A leucine on one of the target's helices marks this site, where it meets two helices of the starting 66-residue minibinder. The target is a cysteine-rich CPCC domain-containing protein from Bacillota.

Target sequence: MNRYDAILLISKDEVMKLDRGERESIILNWWGIDNENPMFDRLPWELQQEIVNEEEPLADIMDKKYDHLLIEAIMTEFVGVRNDYLSKRASQILNKEMRVEGEAEILFACPCCQYQTLEERGQYYICPVCFWEDDGNNQAERYSGPNHMTLQEGKNNFSKFGAVTESLAKSIKLDVKHRYSKIG

Starting binder: MEKQDMILAELYLQEAIKQAEERGVKLTNAEKYKIAREAIKYVAKNKESFLENKESAVEEYLDEEL

All structures and effects on binding described here are computed, not measured in a laboratory. Each variant is compared with the parent sequence, the best design so far, and its changes carry forward only if it is favored.

## Variant 1

What happens with L8F/E10D/L51F?

Prediction: The calculation disfavors it. F8 gains contact with target I126, but the shorter D10 loses a backbone hydrogen bond to target N29. F51 trades target Y124 and P146 for L168, and hydrogen bonds to target T76 and Y124 disappear. These losses may outweigh the added aromatic packing.

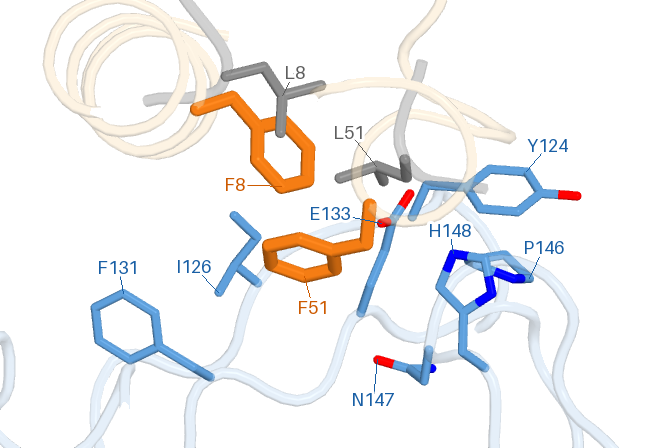
L51F and L8F are shown with old side chains in gray, new ones in orange, and target residues including Y124, I126 and E133 in blue. Only one of the repeated predictions is pictured each time, with dashes for its possible hydrogen bonds; the description keeps to bonds found in a majority of the models.

## Variant 2

How does A30T/I40V, in the second helix, fare?

Prediction: It is disfavored. T30 adds a hydrogen bond to target E56, but the smaller V40 hardly reaches target G32, and binder R37 leaves target E55 for other partners. Glycine has no side chain, so covering it may take more reach than valine offers.

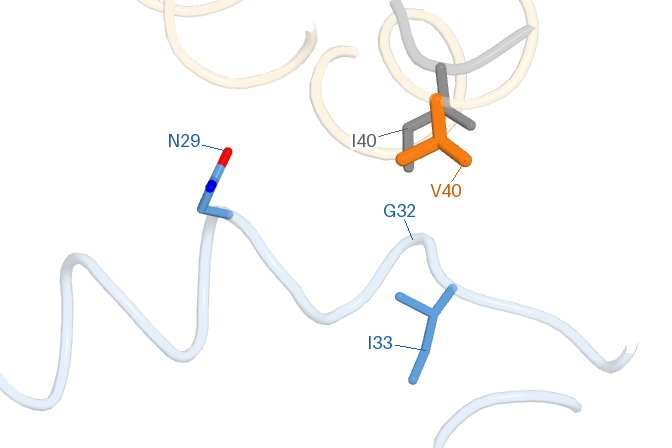
I40V is shown beside target N29, G32 and I33.

## Variant 3

What should we expect from K3R/E48K/K54M?

Prediction: The calculation strongly disfavors it. R3 and M54 lack the salt bridges that the lysines make to target E119 and E133, respectively. R3 and K48 still touch target T76 and Y124, but without hydrogen bonds. The combined loss of polar contacts is a plausible cause.

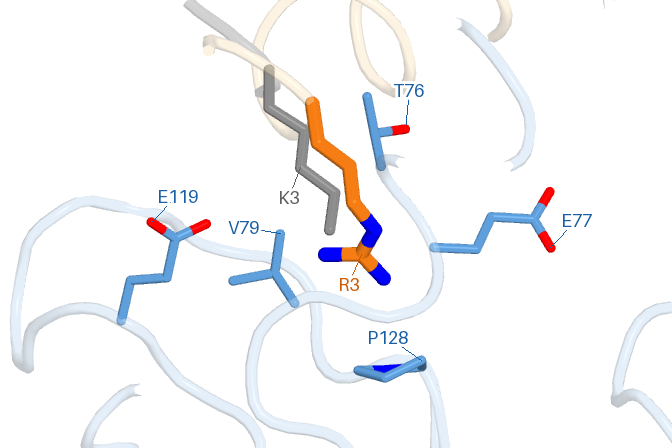
K3R appears with target T76, E77 and E119.

## Variant 4

Where does K32I/K47N take the design?

Prediction: This pair is strongly disfavored. I32 rests against target L28 as the lysine does, while the shorter N47, in a loop, loses target Y124. Binder K3 also loses its polar links to target T76 and E119, so the cost may extend beyond the changed positions.

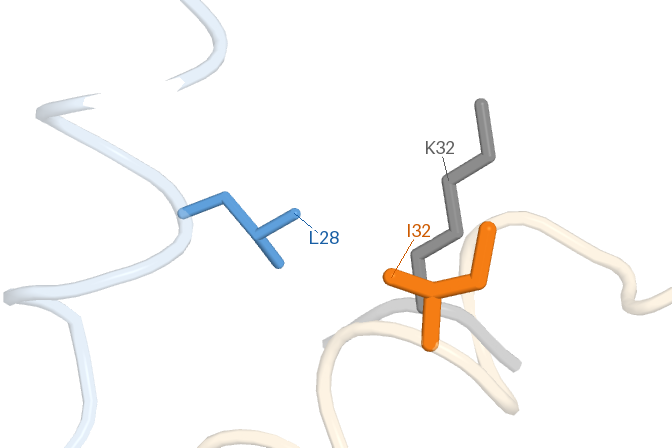
K32I is drawn next to target L28.

## Variant 5

What does M1N/M6K/Y33N do?

Prediction: It is heavily disfavored, and the binder can no longer be placed reliably. In the parent sequence, M1 contacts target I33, M6 contacts target W30, and Y33 lies against target L28, W31, E56 and P57. Polar replacements probably suit these largely nonpolar surfaces poorly, though no single change can be blamed.

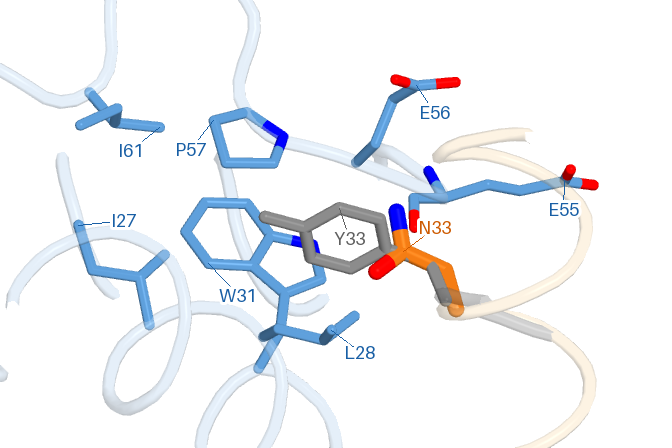
Y33N is laid onto the earlier pose near target L28, W31 and P57.

## Variant 6

And what of L13F/Y33L/E48I?

Prediction: The calculation disfavors it by a wide margin, leaving the binding position uncertain. The old contacts offer clues: F13 may crowd target L28, L33 lacks the broad ring that meets target W31 and P57, and the I48 side chain cannot hydrogen bond to target Y124.

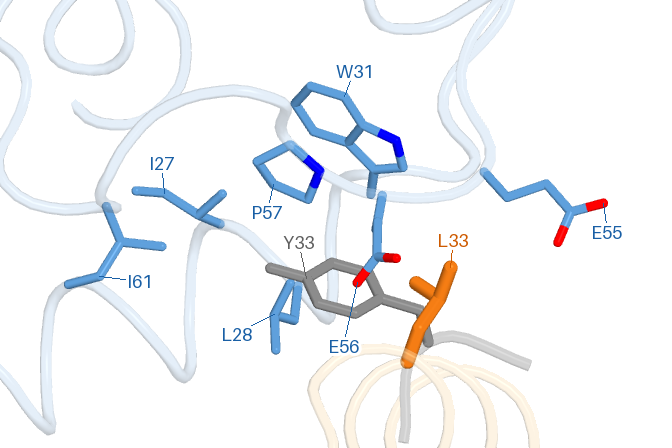
Y33L is shown with target L28, W31 and P57.

## Variant 7

Which way does E10Q/Y33K/I40L go?

Prediction: It is strongly disfavored, and no dependable arrangement emerges. The parent sequence uses E10 against target N29 and I40 against target G32. Those replacements are fairly conservative, so exchanging the Y33 ring for a flexible, charged chain is the likeliest cause, though it is not isolated.

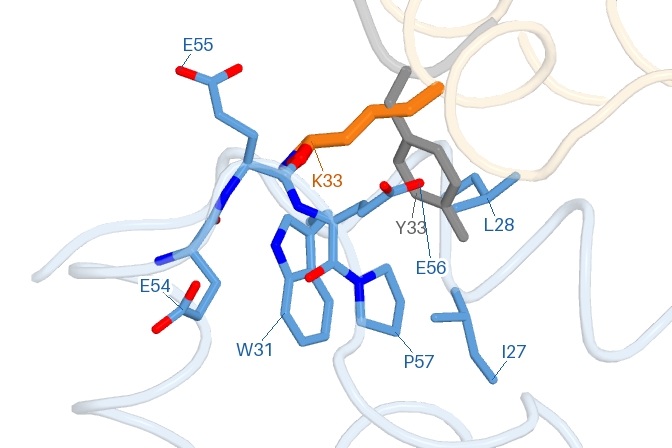
Y33K appears among target L28, W31 and E56.

## Variant 8

What follows from two arginines, Q4R/K47R?

Prediction: The pair is sharply disfavored. R4 keeps target Y125 and adds a hydrogen bond to target Q123, but R47 loses target Y124, and binder R37 loses target E55. Neither asparagine nor arginine reproduces the contact of binder K47, suggesting that shape matters there, although each comes with another change.

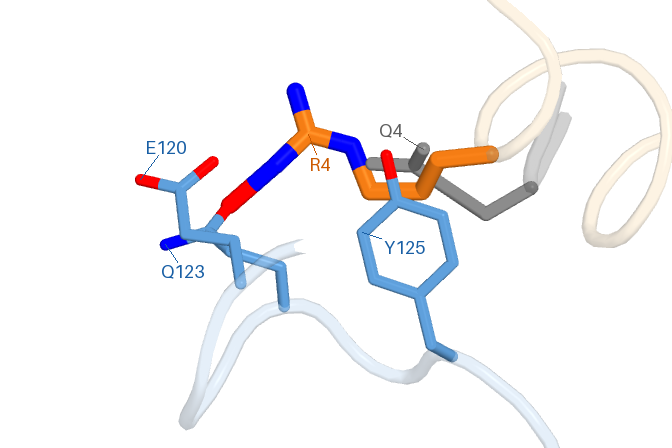
Q4R is drawn with target E120, Q123 and Y125.

## Variant 9

How does the design respond to M6Q/N29G/K32L?

Prediction: The calculation strongly disfavors the variant. Q6 and L32 retain target W30 and L28, respectively, while G29 only grazes target E56. The binder shifts, and its K3 trades bonds to target T76 and E119 for one to Y180. Glycine may loosen the second helix, but the contacts do not settle the cause.

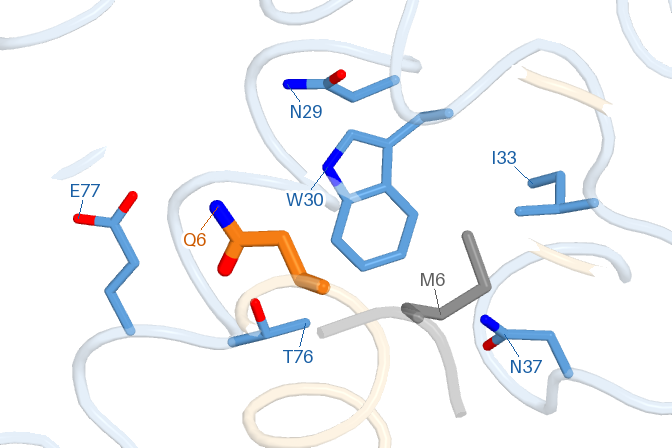
M6Q is shown near target N29, W30 and I33.

## Variant 10

What is the effect of L11I/A30H?

Prediction: It is disfavored. I11, like the leucine, only brushes target I126. H30 gains a hydrogen bond to target E56 and binder N29 gains one to target E24, while binder E52 loses its backbone bond to target H148. These contacts do not readily explain the result.

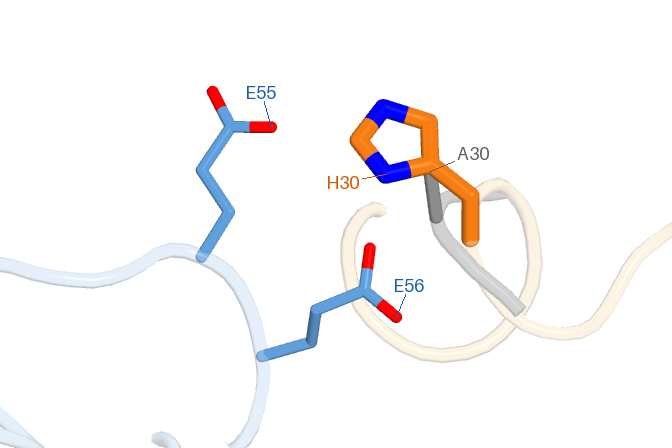
A30H appears beside target E55 and E56.

## Variant 11

How does K3Y/Y61F compare?

Prediction: The calculation favors it, and it becomes the parent sequence. Y3 gives up lysine's salt bridge to target E119 and hydrogen bond to target T76, lying instead against T76 and E77. The binder shifts, bringing its M1 to target E119 and its E2 to target T76, while other contacts lapse, including the hydrogen bond from binder E48 to target Y124.

Binder position 61 has no lasting target contact before or after. The new ring at position 3 is therefore the likelier contributor, but an effect of F61 on the fold cannot be excluded.

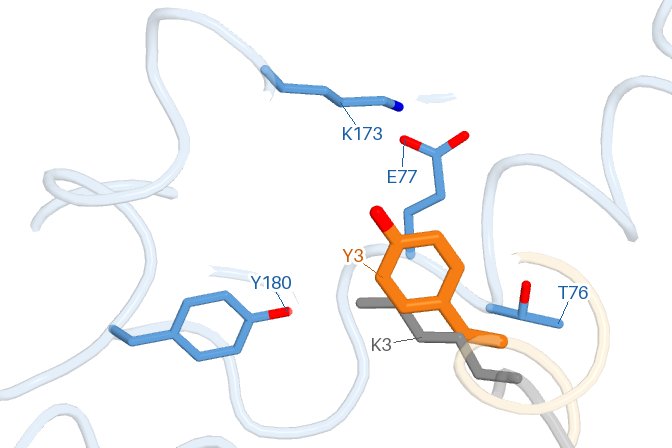
K3Y is shown near target T76 and E77, with the old binder laid onto the new pose.

## Variant 12

What comes of Y3H/A36I/S49M?

Prediction: It is heavily disfavored, with no trustworthy placement. In the parent sequence, Y3 meets target T76 and E77, A36 sits against target L28, and the S49 backbone bonds to target E133. A smaller ring at position 3 or crowding at position 36 could disturb that fit.

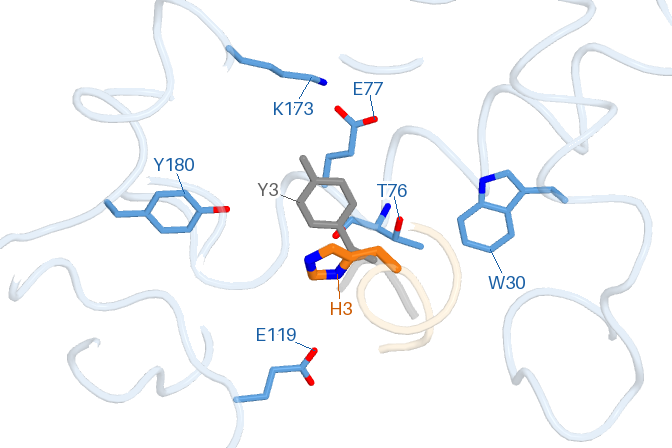
Y3H is drawn with target T76, E77 and E119.

## Variant 13

What would you expect of E2M/L13T/I40N?

Prediction: The calculation disfavors it markedly. The binder shifts, and position 2 leaves target N37, P38, M39 and T76 for E119 and Y125. T13 no longer covers target L28, while N40 brings a polar group to target G32. Losing both glutamate's hydrogen bond to target M39 and leucine's nonpolar cover may be responsible.

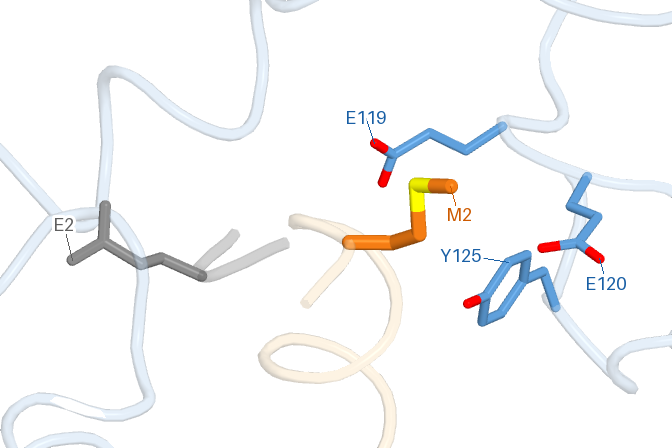
E2M is shown near target E119 and Y125, with the old binder laid onto the new pose.

## Variant 14

Where does N29Y/Y33E/E52K land?

Prediction: It is strongly disfavored, and its position on the target is unresolved. In the parent sequence, binder N29 skims target E24 and E56, and E52 hydrogen bonds to target H148. E33 would remove the aromatic packing and put a negative charge near target E56, probably a poor match.

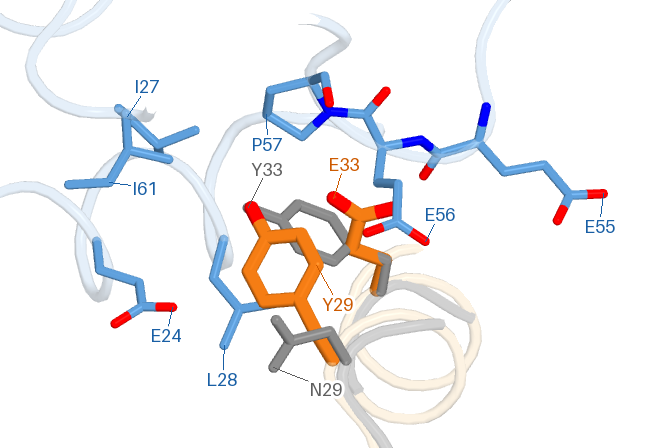
Y33E and N29Y are laid onto the earlier pose near target E24, L28 and E56.

## Variant 15

What happens with D5S/L8K/R37K?

Prediction: It is favored by the calculation and carries forward. K8 keeps leucine's contact with target I126 and adds a hydrogen bond to the backbone of target Y124. K37 stays against target G32, while S5 drops a glancing contact with target Y125. Binder Y3 and I7 gain target P128 and I126, respectively, although binder E52 loses its hydrogen bond to target H148.

Lysine may suit position 8 because it combines a nonpolar stem with a polar tip, but its share of the gain is not isolated.

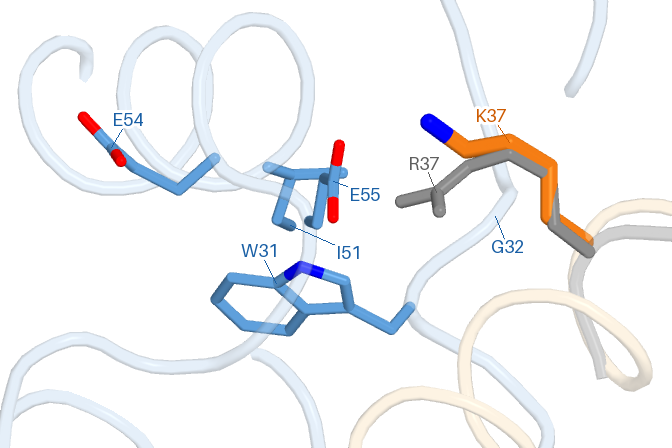
R37K appears with target W31, G32 and E55.

## What the target wants

The best design carries K3Y/D5S/L8K/R37K/Y61F. It is strongly favored over the start, and its interface is predicted with confidence.

Final binder: MEYQSMIKAELYLQEAIKQAEERGVKLTNAEKYKIAKEAIKYVAKNKESFLENKESAVEEFLDEEL

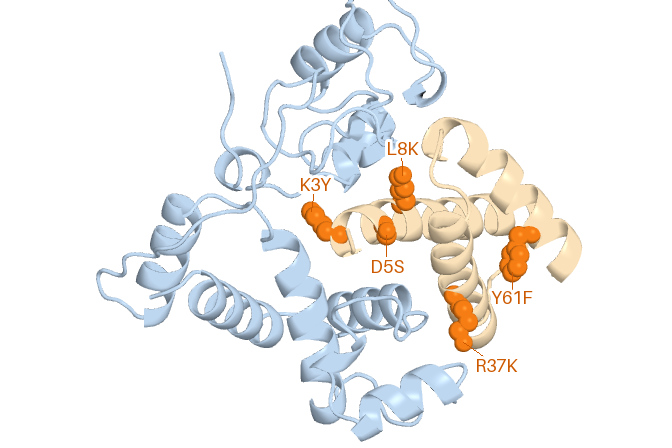
The final complex shows the target in pale blue and the binder in pale orange, with side chains that differ from the start as orange spheres.

The predictions favor covering target L28 with binder L13, K32, Y33 and a small A36. The tyrosine also reaches target W31 and P57, and every variant replacing it loses reliable placement. Nearby, binder I40 supplies nonpolar bulk against target G32.

Along the first helix, they favor E2 bonding to the backbone of target M39, tyrosine at position 3 against target T76 and E77, M6 against target W30, and K8 reaching past target I126 to the Y124 backbone. Binder residues 49 to 52 add backbone hydrogen bonds to target E133 and P146, with L51 against target I126.

Because changes always come in groups, advice on single positions is an inference. The predictions argue against replacing binder Y33, putting polar side chains at binder positions 6, 13 and 40, or accepting a new hydrogen bond as a gain without checking what the rest of the interface loses.